Reshaping a nanobody against the allosteric domain of LeuA

Our target is a Paenibacillaceae protein containing the allosteric (dimerisation) domain of the 2-isopropylmalate synthase LeuA, and we use this sequence: MKDWRNITIEGIGSIEKVVAEFNVWPDHRLSISKFKVKIREKKSGSFFGTANVAVKSQIDGEPDWISGSGDTVAEALEDTVRNFLSTLDGFSELLEDDFIWADLYDF

Our starting binder is a nanobody of 117 residues: QLQLVESGGGLVQAGGSLRLSCTASGSTGTMGWFRQGPGKEREFVASINRSGRVIYYVDSVKGRFTISRDNAKNTLYLQMNSLKSEDTAVYYCAAITEPFTDEFDHWGKGTRVTVSS

The predicted pose of the binder on its target:
């Protein structure tokens, strides 16, 4: 049986399986409304999450993109959201302009 | 092309310490350390995101190894304390240069660590 992990096609470098996408609503203390978390299945069978939002680093203004991981979709989601929130530690005030957004199709 | 150069490997007695360094030729996203012991597959050791706020360790090194980075110097570190013979391996620096992936796409040539009992 063909496994998507083993597909090789000339001209294609890699294939990723996206298994879920979540809408996440922060509470009103953040100056943003909704963001998304995309969950990918790794070749190992565990999961990897990424968010379409990052805070600008206070050091150089570049986005602090994070990821999360877990043995289940739910664990990967929780880890991703907690990692994102951890990047906000150290800000005394968060404004809308402190955040950078990825394209909805490219995160 | 991004280059990663490890240093700091050597021979150390069990219970000792070593500090590995990895200098990158440019800025990177997540960086990490992997190792490959004799007759074993390469395994993940630790990783750290660009800001230093998201850190992972393999369970066998928790409490003994500390990963850190200095982005002004494009340098990744691994402080290895309480070394054990099972820590003997070639240690590889690795980096993720593409956003939104957990796949390390750049690798150093490695630095050898030997822990004698």
């Amino acid at each position: 049986m063909k496994d998507w992990r083993n597909i090789t096609i000339e001209g294609i470098g890699s294939i990723e399986k996206v298994v879920a996408e979540f809408n996440v609503w922060p509470d009103h203390r953040l100056s943003i409304s909704k963001f998304k978390v995309k969950i990918r299945e790794k070749k190992s069978g565990s999961f990897f999450g990424t968010a379409n939002v990052a805070v600008k680093s206070q050091i150089d203004g570049e986005p602090d993109w994070i990821s999360g991981s877990g043995d289940t979709v739910a664990e990967a989601l929780e880890d991703t959201v907690r990692n994102f929130l951890s990047t906000l530690d150290g800000f005394s005030e968060l404004l809308e302009d402190d955040f950078i957004w990825a394209d909805l199709y490219d995160f | 092309q991004l280059q990663l150069v490890e240093s700091g490997g050597g021979l150390v007695q069990a219970g000792g310490s070593l500090r590995l360094s990895c200098t990158a030729s440019g800025s990177t996203g997540t960086m990490g350390w992997f190792r490959q012991g004799p007759g074993k597959e390469r395994e993940f050791v630790a990783s750290i995101n660009r800001s230093g706020r998201v850190i992972y360790y393999v369970d066998s090194v928790k409490g003994r190894f500390t990963i850190s980075r200095d982005n002004a110097k494009n340098t990744l570190y691994l402080q290895m304390n309480s070394l054990k013979s099972e820590d003997t391996a070639v240690y590889y620096c690795a980096a993720i240069t593409e956003p939104f992936t957990d796949e390390f796409d750049h690798w150093g040539k490695g630095t050898r660590v030997t822990v004698s009992s």

The site combines a helical face (Asp79, Asn83, Ser86, Thr87), strand residues including Lys42, Phe48 and Thr50, and loops spanning Asp60 to Ser67 and Ala102 to Phe107. Numbering is sequential along each chain, with no antibody scheme. Every structure and binding outcome here is a computational prediction, and none comes from an experiment.

At the start, the nanobody's second binding loop, CDR2, hydrogen-bonds to target Asp64 through Asn49 and Ser51, while its Arg50 forms a salt bridge with target Asp60. Binder Arg53, Val54 and Tyr56 lie along the helical face. From CDR3, Phe100 rests among the target's loops and Asp102 pairs with target Lys42. Each step makes substitutions in the best binder so far, which we call the parent.

Step 1. We change arginine 53 to phenylalanine and phenylalanine 104 to tyrosine, and the result is level with the parent by the score. Arg53 lies against target Thr87 and Asp89 and hydrogen-bonds to the Asp89 backbone, whereas Phe53 keeps only Thr87. Neither ring at binder position 104 makes a lasting contact. The arginine's extra interactions appear dispensable, and the parent stays.

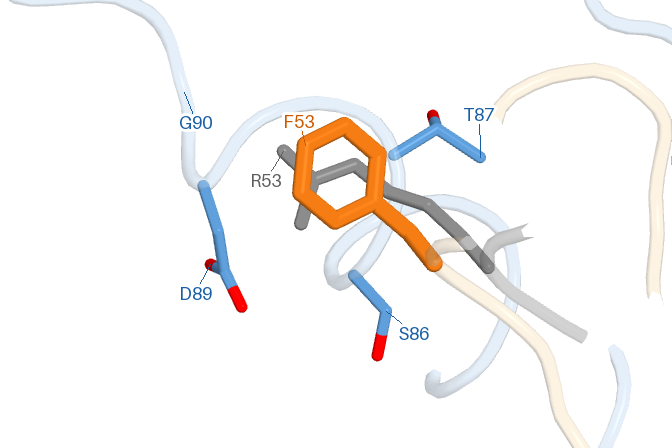
Arginine 53 to phenylalanine, with the old side chain in gray, the new in orange, and target Ser86, Thr87 and Asp89 in blue. The close-ups each come from a single predicted structure, whose polar contacts are dashed; the text goes by what most predictions agree on, which may be fewer bonds.

Step 2. Arginine 53 to phenylalanine, now with phenylalanine 100 to alanine, leaves predicted binding about the same. Phe53 rests on target Ser86 and Thr87. Phe100 touches target Thr50, Trp65, Ala102, Asp106 and Phe107, of which the small alanine reaches only Phe107. New contacts from binder Asn49 to target Ile66 and binder Arg50 to target Asp64 may compensate. Neither substitution is kept.

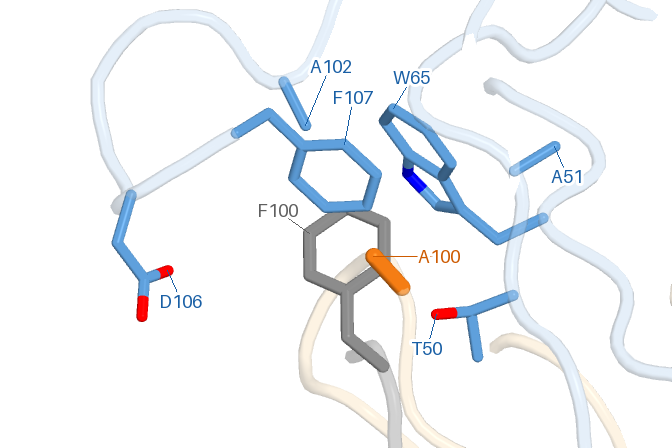
Phenylalanine 100 to alanine, with target Thr50, Trp65 and Phe107.

Step 3. Phenylalanine 100 to asparagine makes no clear difference by the score. The amide gives up most of the ring's packing, but still touches target Phe107 and hydrogen-bonds to the backbone of target Asp106. Binder Asn49 and Arg50 again gain contacts, so other interactions may stand in for the ring. We keep the parent.

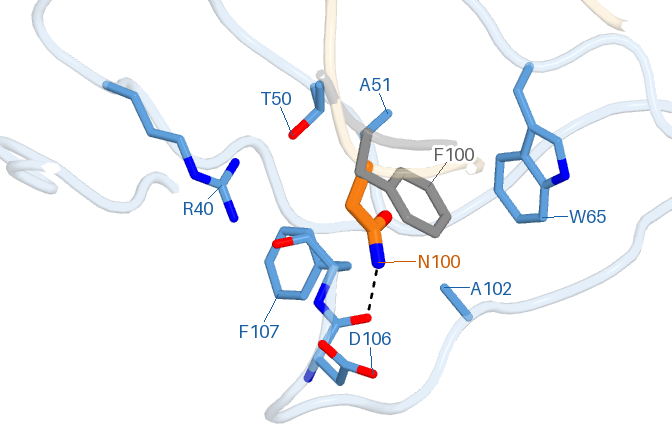
Phenylalanine 100 to asparagine, with target Trp65, Asp106 and Phe107.

Step 4. Together, valine 54 to isoleucine and threonine 101 to glycine are predicted to weaken binding. Ile54 keeps valine's contact with target Asn83 and adds Ile66. In CDR3, Thr101 grazes target Glu16 and Phe48, and glycine grazes only Phe48. These contacts hardly explain the loss, though glycine could loosen the loop or isoleucine could fit awkwardly. We drop both.

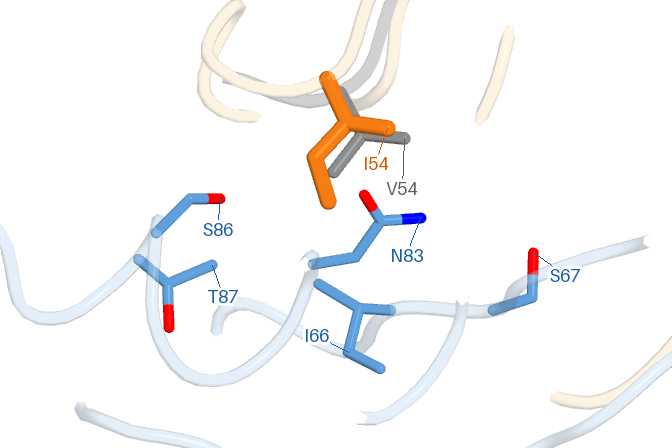
Valine 54 to isoleucine, with target Ile66 and Asn83.

Step 5. Serine 51 to lysine is far inferior by the score. Serine's hydroxyl hydrogen-bonds to target Asp64, while with lysine the nanobody cannot be placed reliably on the target. A positive charge near an aspartate sounds attractive, but the long side chain probably does not fit where serine does. Ser51 stays.

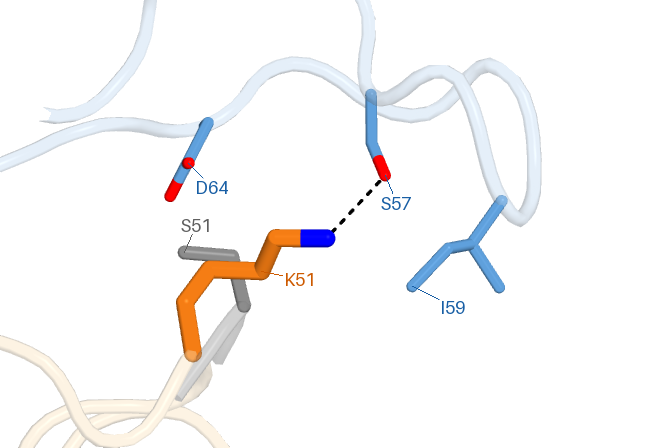
Serine 51 to lysine, with target Ser57, Ile59 and Asp64.

Step 6. In CDR1, threonine 30 to asparagine has little effect on predicted binding. Threonine has no consistent partner, and asparagine only brushes target Trp65 and Ser67. The position seems peripheral, and the substitution is not carried forward.

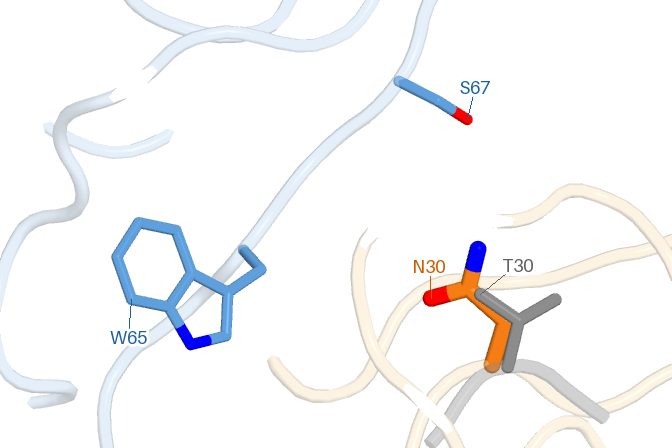
Threonine 30 to asparagine, with target Trp65 and Ser67.

Step 7. Phenylalanine 100 to leucine with threonine 101 to tyrosine roughly ties the parent by the score. Leucine retains most of the ring's packing, and its backbone hydrogen-bonds to target Arg40 and Thr50. Tyr101, like threonine, only skims the surface. Binder Asp102 trades its salt bridge with target Lys42 for a hydrogen bond to target Ser67, and binder Ser51 adds a backbone bond to target Asp64. Gains and losses may cancel, and the parent stands.

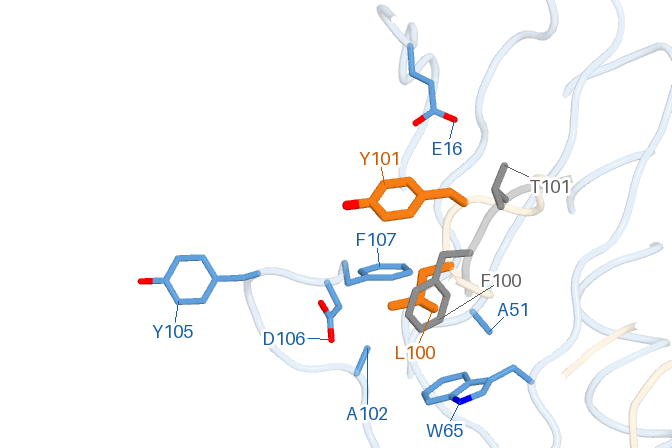
Phenylalanine 100 to leucine and threonine 101 to tyrosine, with target Glu16, Trp65, Asp106 and Phe107.

Step 8. We reverse a charge with arginine 53 to glutamate, and predicted binding holds steady. Glu53 lies against target Ser86 and Thr87, loses the backbone bond to target Asp89, and brings a negative charge close to that aspartate. Tolerance of even this suggests that the position needs no positive charge. The parent is unchanged.

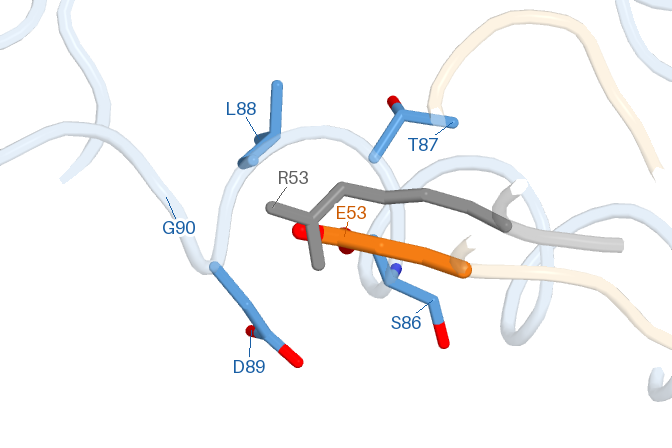
Arginine 53 to glutamate, with target Ser86, Thr87 and Asp89.

Step 9. Phenylalanine 100 to tyrosine is predicted to strengthen binding. The ring still sits against target Trp65, Ala102, Asp106 and Phe107 but leaves Thr50, and binder Asn49 gains contact with target Ile66. No hydrogen bond appears for the new hydroxyl, so the cause is uncertain. Perhaps a ring with a polar tip suits this partly aromatic, partly acidic patch. The Tyr100 design becomes the parent.

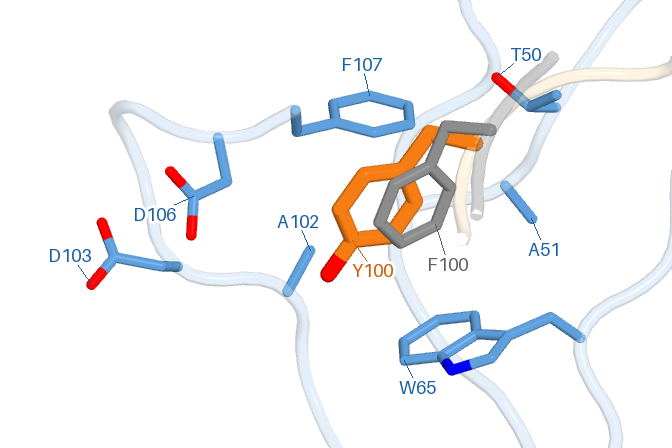
Phenylalanine 100 to tyrosine, with target Trp65, Ala102, Asp106 and Phe107.

Step 10. Valine 54 to isoleucine with aspartate 102 to asparagine is inferior by the score. Ile54 again adds target Ile66, while binder Asn49 loses that contact and binder Arg53 leaves target Ser86. Neutral Asn102 stays on target Phe48 but cannot form the salt bridge to Lys42. Either the lost charge or the bulkier isoleucine could be responsible, and we keep neither.

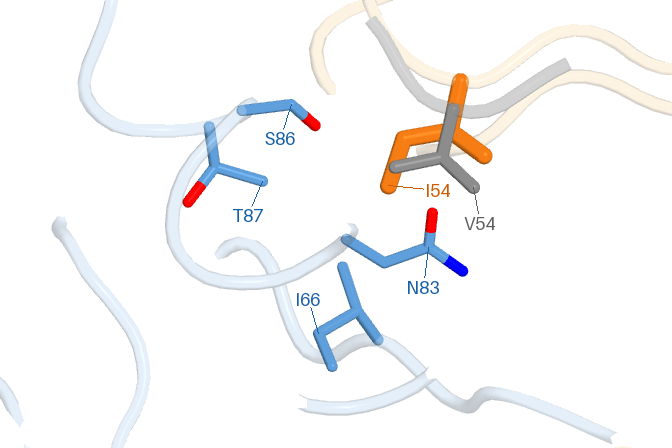
Valine 54 to isoleucine, with target Ile66, Asn83 and Ser86.

Step 11. Changing arginine 53 to serine and valine 54 to asparagine gives a design that is superior by the score. Where arginine spreads over target Ser86, Thr87 and Asp89, serine touches just Ser86. Asn54 preserves the packing against target Asn83 and adds a hydrogen bond to its backbone, which valine's side chain cannot make. Compact polar residues seem to suit this helix, though we cannot divide the credit here. Both pass into the new parent.

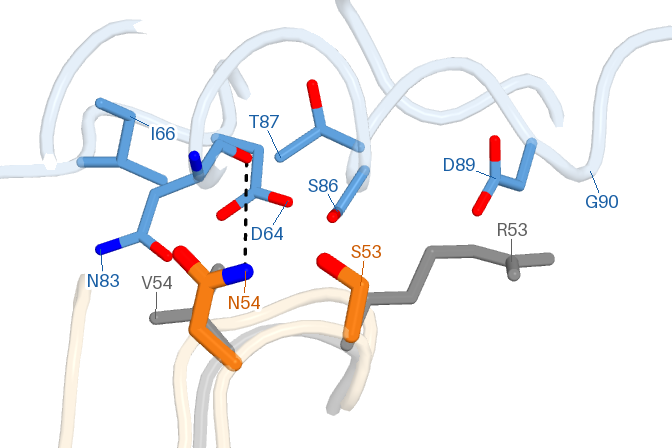
Arginine 53 to serine and valine 54 to asparagine, with target Asn83, Ser86, Thr87 and Asp89.

Step 12. Asparagine 54 to valine and tyrosine 100 to phenylalanine are jointly predicted to weaken binding. Valine still touches target Asn83 but loses the bond to its backbone. Phenylalanine regains target Thr50 and lets go of Asp106. Either substitution could contribute, and the parent keeps Asn54 and Tyr100.

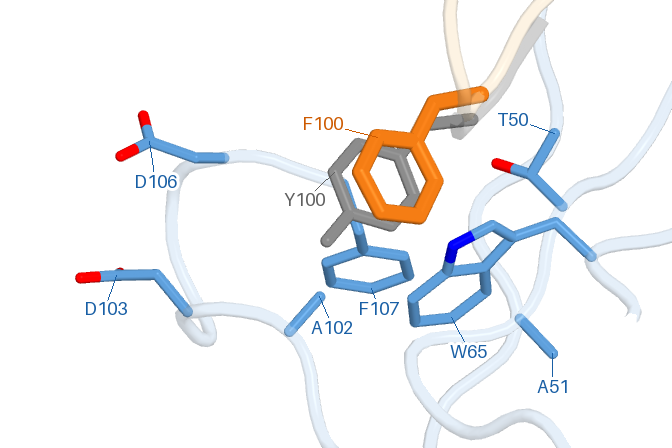
Tyrosine 100 to phenylalanine, with target Thr50, Trp65 and Asp106.

Step 13. With tyrosine 56 to asparagine and aspartate 102 to tyrosine, predicted binding weakens sharply. In the parent, Tyr56 hydrogen-bonds to target Asp79 and Asn83, and Asp102 pairs with target Lys42 while touching Phe48. The variant has no dependable binding arrangement to inspect. Removing polar anchors from two parts of the site at once may be too much, and we discard the pair.

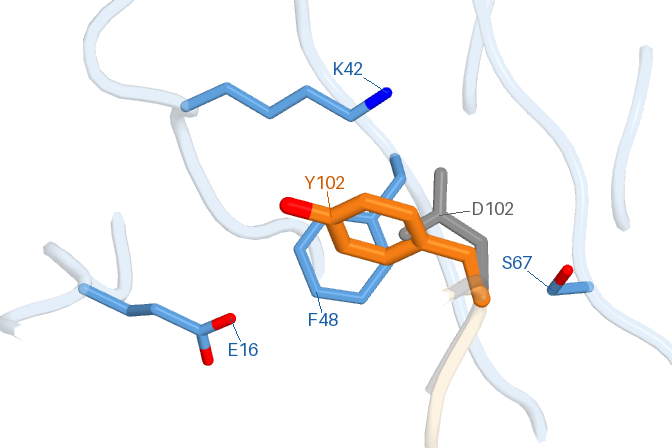
Aspartate 102 to tyrosine, with target Lys42 and Phe48.

Step 14. In CDR3, proline 99 to valine is inferior by the score. Both residues lean on target Trp65, so the contacts offer no explanation. Proline restricts the backbone, and it may hold the loop in a shape that presents neighbouring Tyr100 well. Pro99 stays.

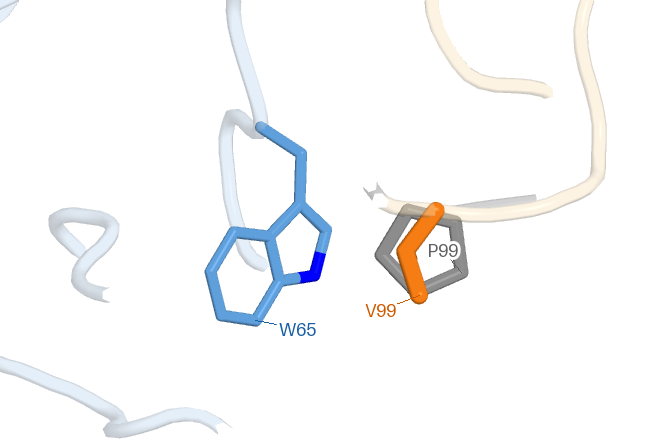
Proline 99 to valine, with target Trp65.

Step 15. Serine 51 to glutamine is predicted to weaken binding greatly. Like serine, glutamine bonds to target Asp64 through both side chain and backbone. It even adds packing against target Ser57 and Asp64 and a bond to the Thr87 backbone, so lost contacts are not the explanation. As with lysine, we can infer that a long side chain is hard to accommodate here. We retain serine.

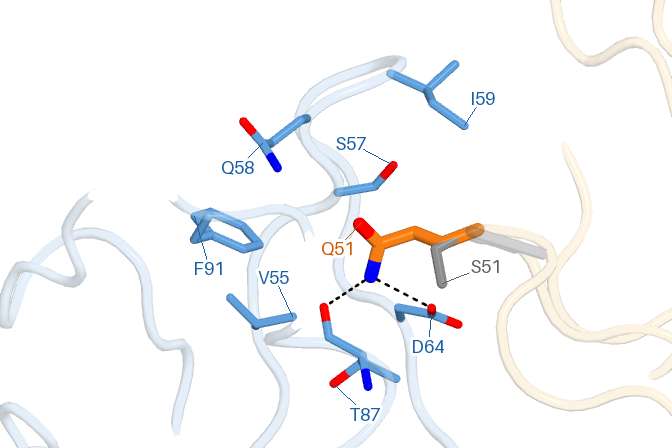
Serine 51 to glutamine, with target Ser57, Asp64 and Thr87.

Step 16. Serine 53 to arginine with tyrosine 100 to phenylalanine is far inferior to the parent by the score. Phenylalanine keeps tyrosine's partners and adds target Thr50, while arginine touches target Thr87 in place of Ser86. Nearby, binder Asn54 loses its bond to the backbone of target Asn83, and binder Arg50 loses its packing against target Asp64. The large arginine may be unsettling CDR2. Neither substitution is kept.

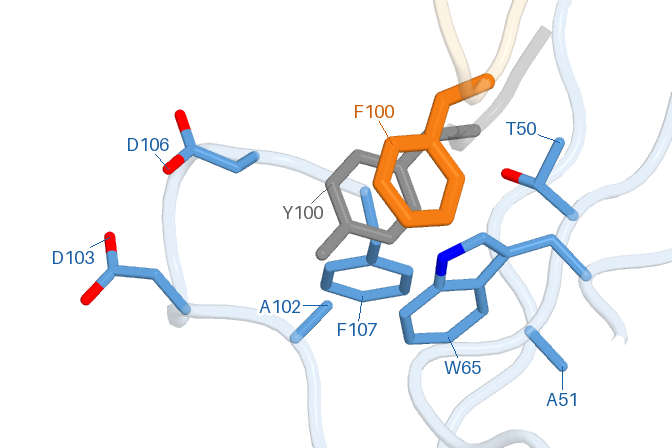
Tyrosine 100 to phenylalanine, with target Thr50, Trp65 and Phe107.

Step 17. On its own, tyrosine 100 to phenylalanine is predicted to weaken binding. The ring keeps target Trp65, Ala102, Asp106 and Phe107 and adds Thr50, so the hydroxyl's advantage remains unexplained by contacts. The loss is smaller than in step 16, which suggests that Arg53 does additional harm there. It is of the same broad size as in step 12, leaving the separate value of Asn54 uncertain. The parent stays.

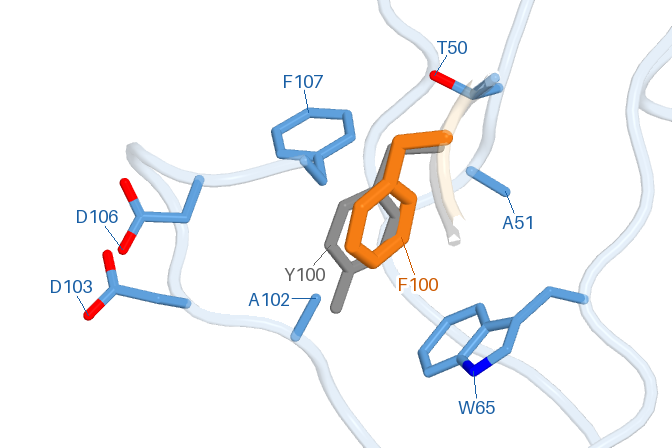
Tyrosine 100 to phenylalanine, with target Trp65, Ala102, Asp106 and Phe107.

The best design overall comes from step 11 and carries arginine 53 to serine, valine 54 to asparagine and phenylalanine 100 to tyrosine. It is far superior to the start by the score, and its interface is predicted with confidence. Here is its sequence: QLQLVESGGGLVQAGGSLRLSCTASGSTGTMGWFRQGPGKEREFVASINRSGSNIYYVDSVKGRFTISRDNAKNTLYLQMNSLKSEDTAVYYCAAITEPYTDEFDHWGKGTRVTVSS

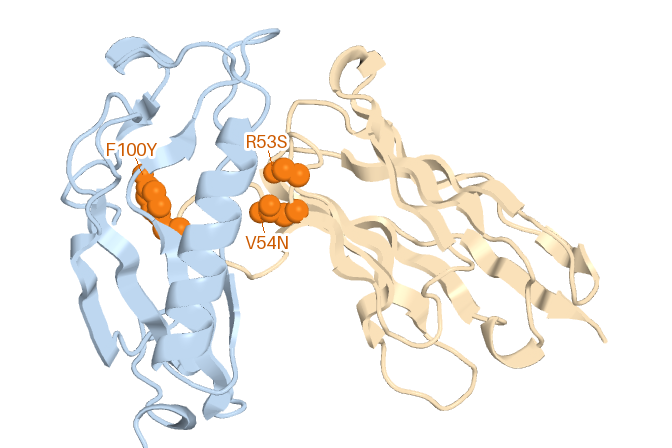
The whole final complex, with the target in pale blue, the binder in pale orange, and the side chains that differ from the start as orange spheres.

So what does this target want from a binder? Against its acidic loop, the predictions favor a polar CDR2, with binder Asn49, Arg50 and Ser51 all hydrogen-bonding to target Asp64, and Arg50 also pairing with target Asp60. Position 51 appears to need a small side chain. Along the helix, they favor the compact polar pair of binder Ser53 and Asn54, with Tyr56 reaching target Asp79 and Asn83.

In CDR3, the predictions favor Pro99 against target Trp65 and tyrosine at position 100, where several other side chains only match phenylalanine. Binder Asp102 supplies a negative charge for target Lys42. Both it and Tyr56 look worth keeping, although neither is changed alone and the salt bridge is traded away without net cost in step 7.

The predictions argue against long side chains at binder position 51, a return to arginine at 53 beside Asn54, valine at 99, and replacing Tyr56 and Asp102 together. Isoleucine at 54 is also suspect, though it only appears alongside other substitutions. On this surface, a side chain that touches more of the target does not necessarily give stronger predicted binding.